Mutations in an antibody Fv modelled against a Salmonella phage terminase subunit

The target is the ATPase subunit of a phage terminase from Salmonella enterica I, possibly a single domain of it.

Target sequence: MAKYSDELKEAARTLYIKSWTPKDIAQELNIPPRTIYHWADVGKWASLLPVESVENVIARRIDPCC

Starting Fv, numbered sequentially along each chain: VH: QVQLQESGPGLVKPSETLSLTCTVSGGSISGNYIYWGWIRQPPGKGLEWIGSIDSSGSTNYNPSLKSRVTISVDTSKNQFSLKMNSMTAADTAVYYCARILELLLPSYGGSYLTMFGYWGQGTLVTVSS VL: QSALTQPPSVSGAPGQRVAISCTGSSANIGGGGSVHWYQQLPRTAPKLLIYGNSNRPSGVPDRFSGSQSGTSASLVITGLQPEDEADYFCQSFDPSSGALVFGTGTKVTVL

The two are predicted to dock like this:
């Protein structure tokens, strides 16, 4: 039985995709951290994170300097 | 955990400029979907949003106050600030800083979840000669 | 621009039900701005009570509930307790202007 709404789960997932930690999401939405970890595991939220190449990371470091 | 604390003078003379700073501790002022706001409450009255700012310096202001308000952010000090010109007795209020979460939720027809999750304790500003 | 409209006060005896209305417009509540509710105990900062129309943070008693329909929202307190005596504010958002808007506030008195 779902204790939390699907809307709340979507809010948590939206934050997760933008690299919020489960602890910070839990604090912001006032939900137990274990629930966020569980949702992320079942929903495979880690597969939704942006993939960055080494080239992209290096380019960002250079761009801020000059 | 994130905490907010207002600082500044509690007394301002009519026509002068109010200057308040909010210091953020227990977390970074930078963050996706996070905005920082100022709200005021005249004694015994309701809450009025003054304006908000993100860590890049992008601002939104209450249209009724926009001509006299400037909000700024200093990410290196983890602070954001309010200046309000031309103060009058009507501006006497408790001033709060707050952290705002703003999400657009596509599954619900593009509804906005925009809320004040964390508040400072408030500081009374009295405008008196 | 305009504040969301709330009744100035409501009252009830302990154990009773009270409801607080929050009336907005097509620009805010009706335009996709979710409704949030704050409880303000005497001499304290407001505290988030209900968010996203109906979500209750953990630690908020289940006697508090929220709903939204059209351009209006409602906060309901069942089983009213003396500690519920406070000011209550609704709040929404106008997506087209970016304005955050509070309700006029409701004082709940426990008789």

All structures and binding effects described here are predicted by computation, and none has been measured.

The first candidate, light-chain G52R + S58Y, is predicted to impair binding relative to the starting design. Both mutations put large side chains in place of small ones in CDR-L2. Neither the starting design nor the candidate settles into a reliable position on the target, so no contacts can explain the difference. The starting design is kept.

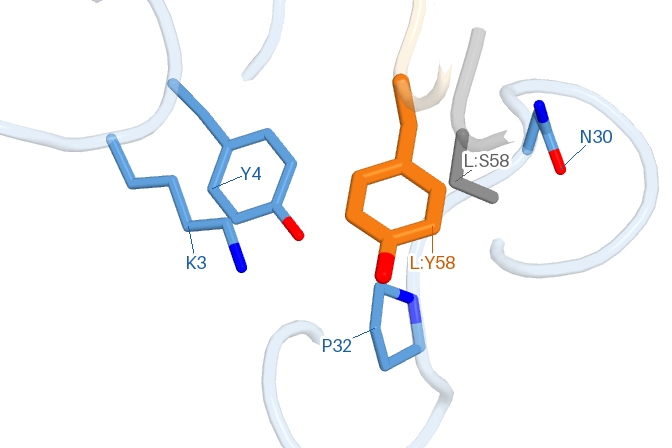
Light-chain S58Y with target K3, Y4, N30 and P32; in the close-ups, old side chains are gray, new ones orange and target residues blue. Throughout, dashed lines are the polar contacts of just the one model drawn; the description keeps to bonds found in a majority of the models.

Heavy-chain R99A + light-chain G52K is predicted to be deleterious. It removes a positive charge from CDR-H3 and adds one to CDR-L2. The binding mode is again uncertain and offers no structural explanation, and the starting design remains the best design so far.

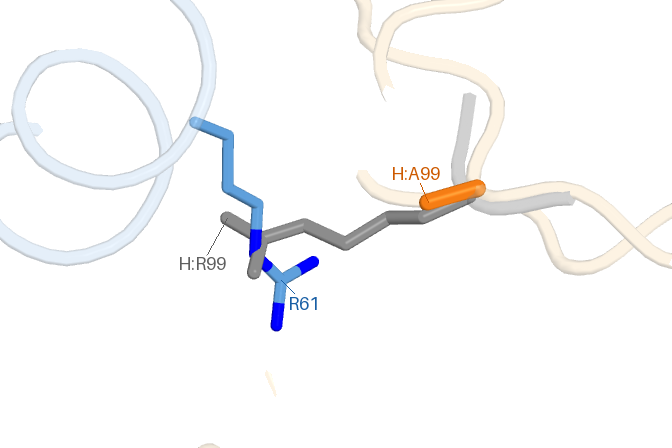
Heavy-chain R99A with target R61, the old binder superimposed on the new pose.

Heavy-chain N32A + Y33G is predicted to improve binding greatly. These mutations shrink neighboring side chains in CDR-H1, and the Fv now adopts a well-defined pose. Heavy-chain A32 rests against target K18 and forms a backbone hydrogen bond to target W20, while heavy-chain G33 only grazes target K18. Removing bulk plausibly lets the loop come close enough for its main chain to engage the target, although the share of each mutation is unknown. Both are carried forward.

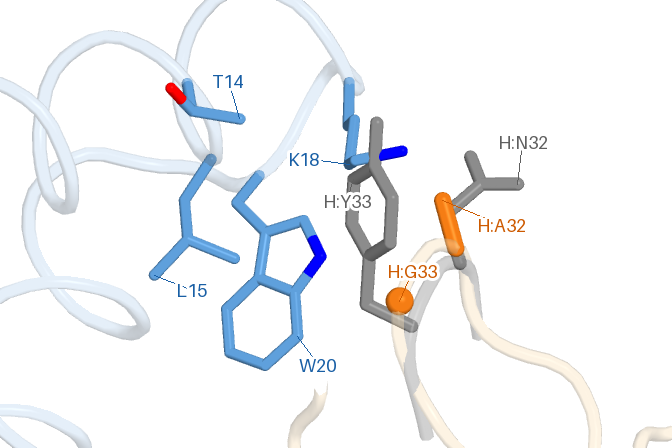
Heavy-chain N32A + Y33G with target T14, L15, K18 and W20.

The next candidate, heavy-chain A32N + L101F, is predicted to impair binding. With asparagine restored, heavy-chain position 32 loses the backbone hydrogen bond and makes only glancing contact with target K18 and W20. In CDR-H3, heavy-chain L101 lies against target W20 and E28, and phenylalanine keeps those contacts while also reaching target L15. The lost hydrogen bond is a reasonable suspect, but the larger ring could also fit less well. Neither mutation is kept.

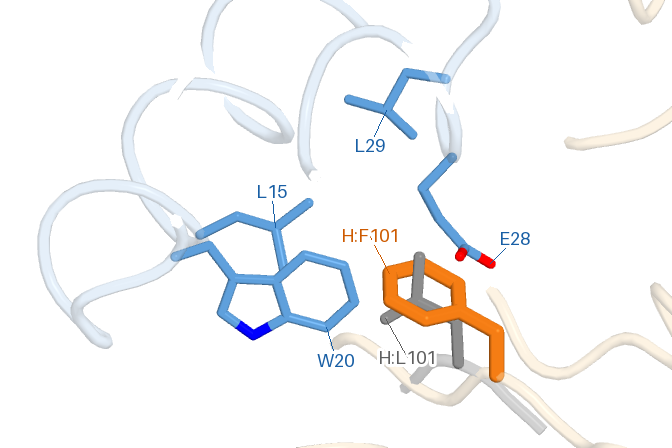
Heavy-chain L101F with target L15, W20, E28 and L29.

Heavy-chain A32G, made on its own, is predicted to be beneficial. Glycine gives up the alanine's packing against target K18 but preserves the backbone hydrogen bond to target W20. The useful part of this residue therefore seems to be its main chain. Glycine can adopt backbone angles that are unfavorable for other residues, which may let the loop settle more comfortably here. The best design so far now has glycine at heavy-chain positions 32 and 33.

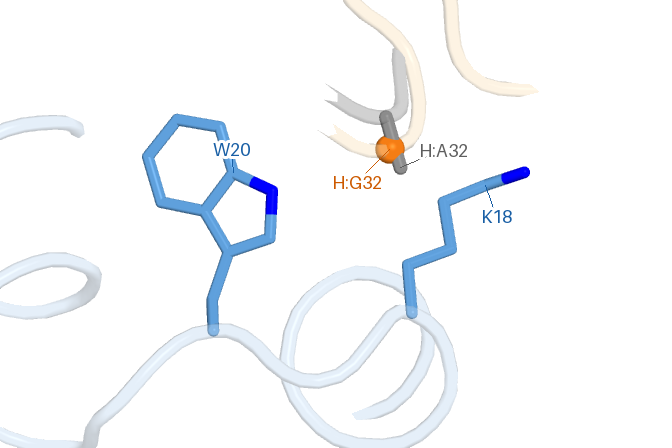
Heavy-chain A32G with target K18 and W20.

For heavy-chain P106V + light-chain R56T, the predicted effect is neutral. Heavy-chain P106, in CDR-H3, packs against target E10, which valine only brushes; elsewhere, heavy-chain L101 gains contact with target L15. In CDR-L2, threonine retains the backbone hydrogen bond that light-chain R56 makes to target N30, as expected for an interaction that does not use the arginine side chain. The candidate is not adopted.

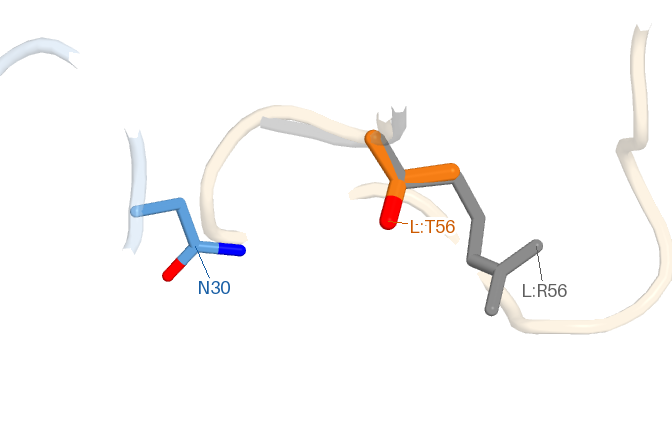
Light-chain R56T with target N30.

Heavy-chain G32Y + G33S is predicted to be strongly deleterious. The glycines had provided the backbone hydrogen bond to target W20 and a light touch on target K18, and after their replacement no dependable pose is found. Crowding by the tyrosine would fit the earlier preference for small residues at heavy-chain position 32, although the serine may contribute too. Both glycines stay.

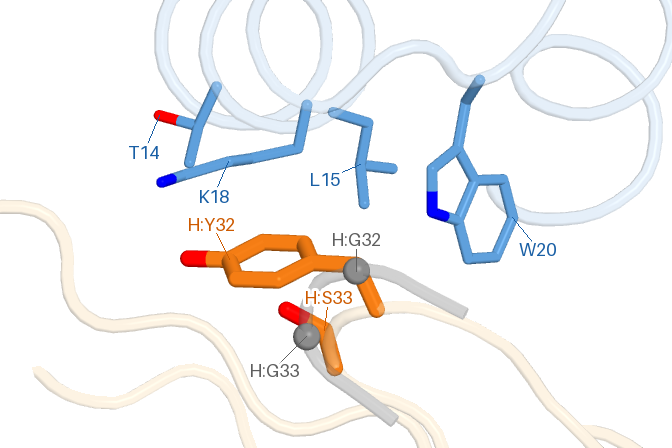
Heavy-chain G32Y + G33S with target T14, L15, K18 and W20.

Heavy-chain Y108N + light-chain R56Q is predicted to leave binding essentially unchanged. The ring of heavy-chain Y108, in CDR-H3, lies against target D6 and E7, whereas the shorter asparagine makes no persistent contact. Light-chain Q56 keeps the backbone hydrogen bond to target N30, just as threonine did. Unless the mutations offset each other, neither original side chain contributes much. The best design so far is unchanged.

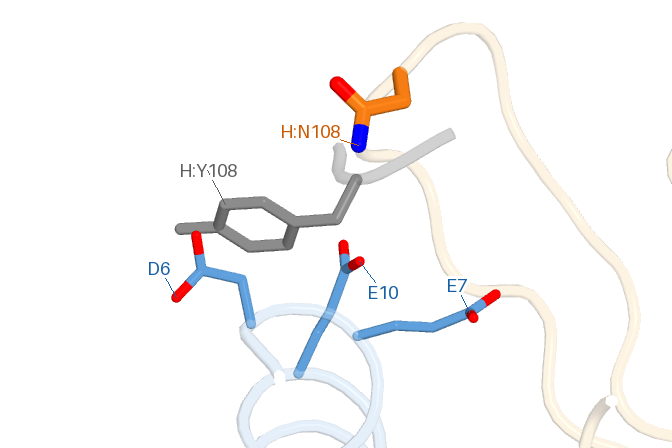
Heavy-chain Y108N with target D6, E7 and E10.

The single mutation heavy-chain L101A is predicted to impair binding severely. Leucine had packed against target W20 and E28, and with alanine the Fv no longer docks in a defined way. Since nothing else changes, the loss can be assigned to this position. The branched nonpolar side chain probably anchors CDR-H3 by covering part of the tryptophan ring, across a gap that a methyl group cannot span. Leucine is retained.

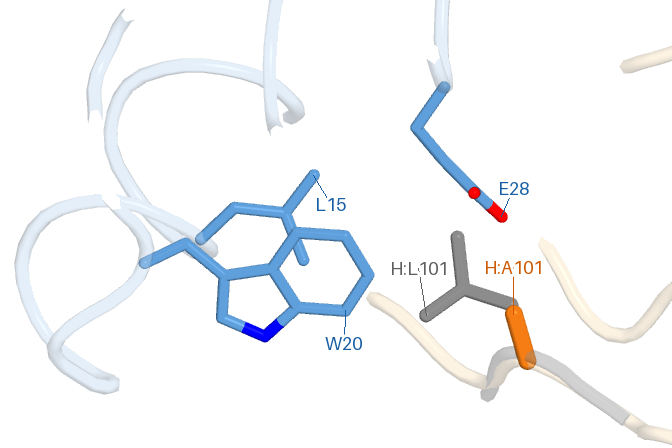
Heavy-chain L101A with target L15, W20 and E28, the variant superimposed on the earlier design's pose.

Heavy-chain G33E + L101N is also predicted to be highly deleterious. The contacts of heavy-chain L101 with target W20 and E28, and the slight one of heavy-chain G33 with target K18, give way to an uncertain pose. Asparagine is close to leucine in size, but its polar amide is a poor substitute in nonpolar packing. Glutamate could in principle pair with target K18, yet it adds bulk where CDR-H1 seems to have little room. Either mutation could be responsible, and both are discarded.

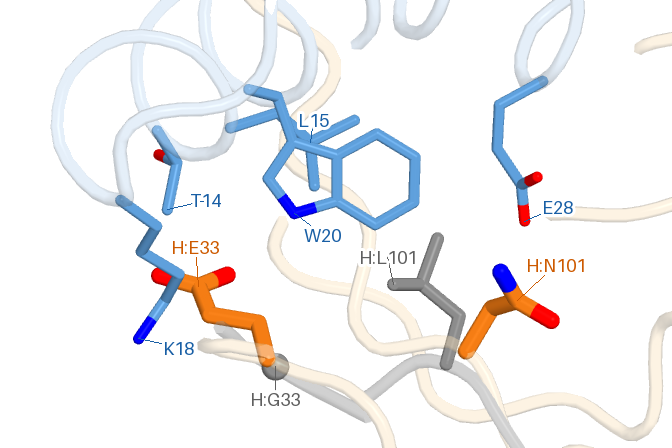
Heavy-chain G33E + L101N with target T14, L15, K18, W20 and E28, the variant superimposed on the earlier design's pose.

Heavy-chain F116L + light-chain S58Q is predicted to improve binding. The mutated residues' own contacts do not explain this: heavy-chain position 116, in CDR-H3, has no lasting contact with the target before or after, and light-chain position 58 only skims target N30 in both forms. Elsewhere, however, heavy-chain L101 gains packing against target L15, and heavy-chain M115 against target E28. A small adjustment in how CDR-H3 sits is a possible cause, though it cannot be traced to either mutation alone. This candidate becomes the best design so far.

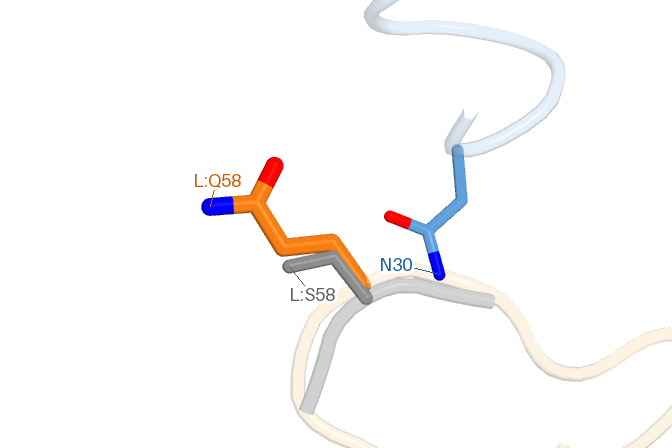
Light-chain S58Q with target N30.

Heavy-chain S107D is predicted to be neutral. This CDR-H3 serine hydrogen bonds to target E10 through both its backbone and its side chain. Aspartate keeps the backbone bond, packs against target E10 and forms a salt bridge with target R13, but it loses the side-chain bond and places a negative charge beside the glutamate. The attraction and the penalties appear to cancel, showing why a new salt bridge has to be weighed against all the charges nearby. Serine is kept.

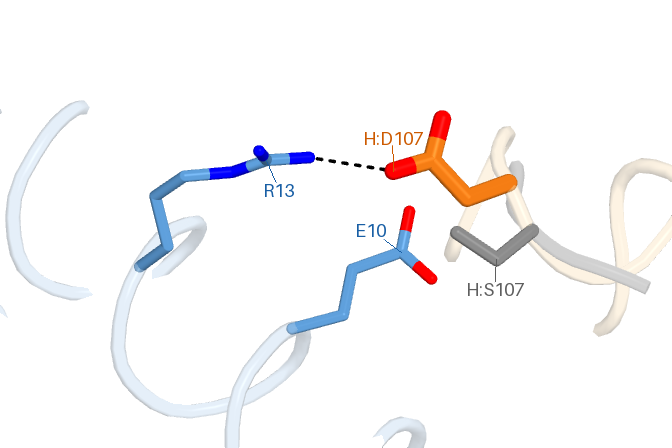
Heavy-chain S107D with target E10 and R13.

Heavy-chain L103Y + P106V is predicted to impair binding substantially. Heavy-chain L103, in CDR-H3, packs against target A11, L15 and K18 along a helix. Tyrosine keeps target A11 and L15 but trades K18 for T14, while heavy-chain V106 makes a backbone hydrogen bond to target E10, which the proline had scarcely reached. Because P106V was part of an earlier neutral candidate, suspicion falls on the tyrosine, whose long, rigid ring may fit the helix surface less well than leucine. That comparison is indirect, as the backgrounds differ. Neither mutation is carried forward.

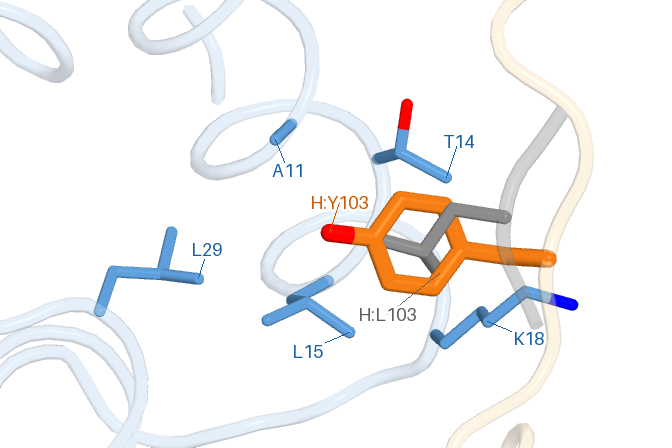
Heavy-chain L103Y with target A11, T14, L15, K18 and L29.

A large deleterious effect is predicted for heavy-chain S107K + light-chain Y51N. Lysine lies against target E10 without forming a salt bridge, and the serine's hydrogen bonds are lost. Light-chain Y51, a framework residue, had packed against target L8 and L29 and hydrogen bonded to the L29 backbone; asparagine makes only marginal contact with those leucines and target N30. The adjoining segment also shifts its contacts: light-chain N55 now bonds to the backbone of target L29 and light-chain P57 packs on target N30, while light-chain R56 loses its bond to N30. These gains apparently cannot make up for the losses at the mutated sites, and the candidate is set aside.

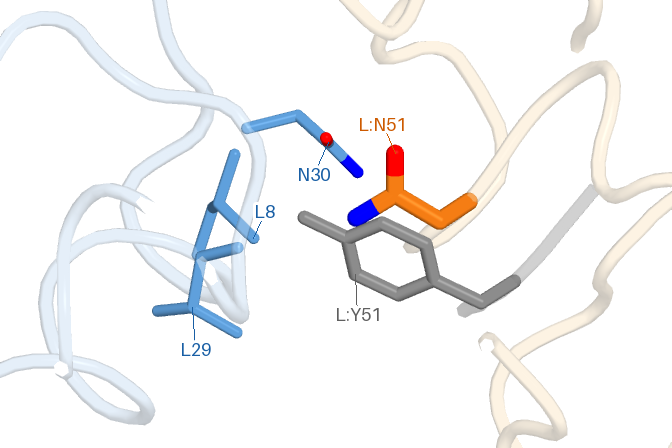
Light-chain Y51N with target L8, L29 and N30.

Heavy-chain R99V + S107Y is predicted to impair binding sharply. In the best design so far, heavy-chain R99 forms a salt bridge with target E28, and heavy-chain S107 hydrogen bonds to target E10. The candidate has no well-defined pose. Valine cannot pair with a carboxylate, and tyrosine may be too large to sit as serine does, so either change could unseat CDR-H3. Both original residues remain.

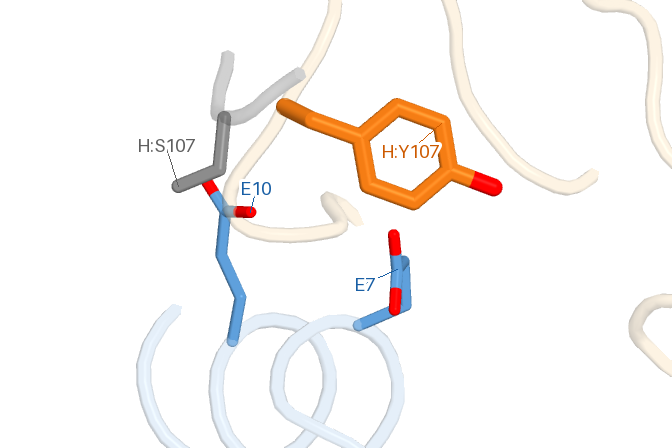
Heavy-chain S107Y with target E7 and E10, the variant superimposed on the earlier design's pose.

Heavy-chain L105N + light-chain Y51W is predicted to be strongly deleterious. Heavy-chain L105, in CDR-H3, packs against target E10 and A11, whereas asparagine only grazes E10. Tryptophan still covers target L8 and L29 and reaches A11, but it lacks the tyrosine's hydrogen bond to the L29 backbone. Other heavy-chain contacts disappear as well: the backbone bond from S107 to target E10, and the packing of Y108 on target D6 and of M115 on target E28. This suggests a wider loosening of CDR-H3, to which either mutation may contribute. The candidate is not kept.

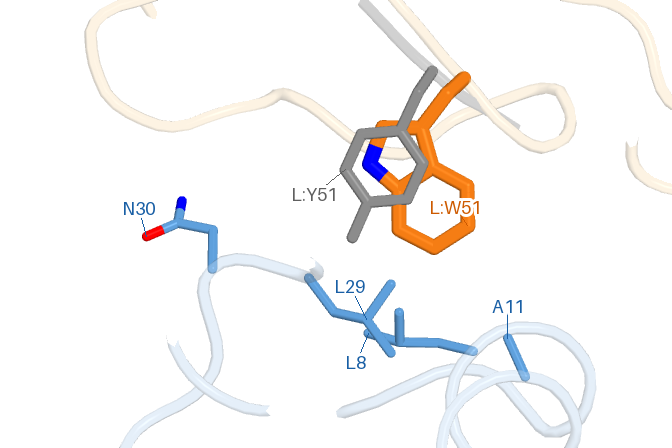
Light-chain Y51W with target L8, A11, L29 and N30.

The best design overall carries heavy-chain N32G + Y33G + F116L and light-chain S58Q. It is predicted to bind far better than the starting design, through a confidently modelled interface.

Final sequence: VH: QVQLQESGPGLVKPSETLSLTCTVSGGSISGGGIYWGWIRQPPGKGLEWIGSIDSSGSTNYNPSLKSRVTISVDTSKNQFSLKMNSMTAADTAVYYCARILELLLPSYGGSYLTMLGYWGQGTLVTVSS VL: QSALTQPPSVSGAPGQRVAISCTGSSANIGGGGSVHWYQQLPRTAPKLLIYGNSNRPQGVPDRFSGSQSGTSASLVITGLQPEDEADYFCQSFDPSSGALVFGTGTKVTVL

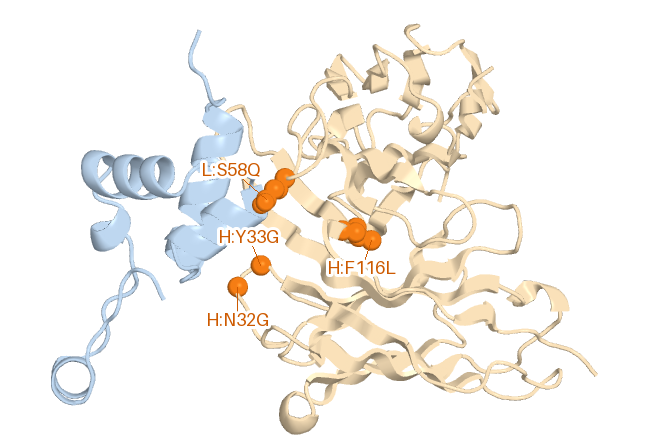
The whole final complex, with the target in pale blue, the binder in pale orange and the side chains that differ from the start as orange spheres.

The predictions favor a binder that lays nonpolar side chains across target A11, L15 and W20, as heavy-chain L101, L103 and L105 do, with heavy-chain I34 also resting on W20. The evidence is most direct for heavy-chain L101, which does not tolerate shortening to alanine. Beside target K18 and W20, they favor a close approach by the CDR-H1 backbone, with glycine at heavy-chain positions 32 and 33. Around this core, the favored arrangement has arginine at heavy-chain 99 for target E28, a small hydrogen-bonding residue at heavy-chain 107 for target E10, and tyrosine at light-chain 51, which both covers target L8 and L29 and bonds to the L29 backbone. Heavy-chain L116 and light-chain Q58 are favored as a pair, apparently indirectly, while heavy-chain 108 and light-chain 56 seem more permissive.

The changes to avoid, on predictions that mostly come from paired mutations, are added bulk at heavy-chain 32 and 33, polar or aromatic replacements for the CDR-H3 leucines at 101, 103 and 105, large residues at heavy-chain 107, and loss of heavy-chain R99 or light-chain Y51.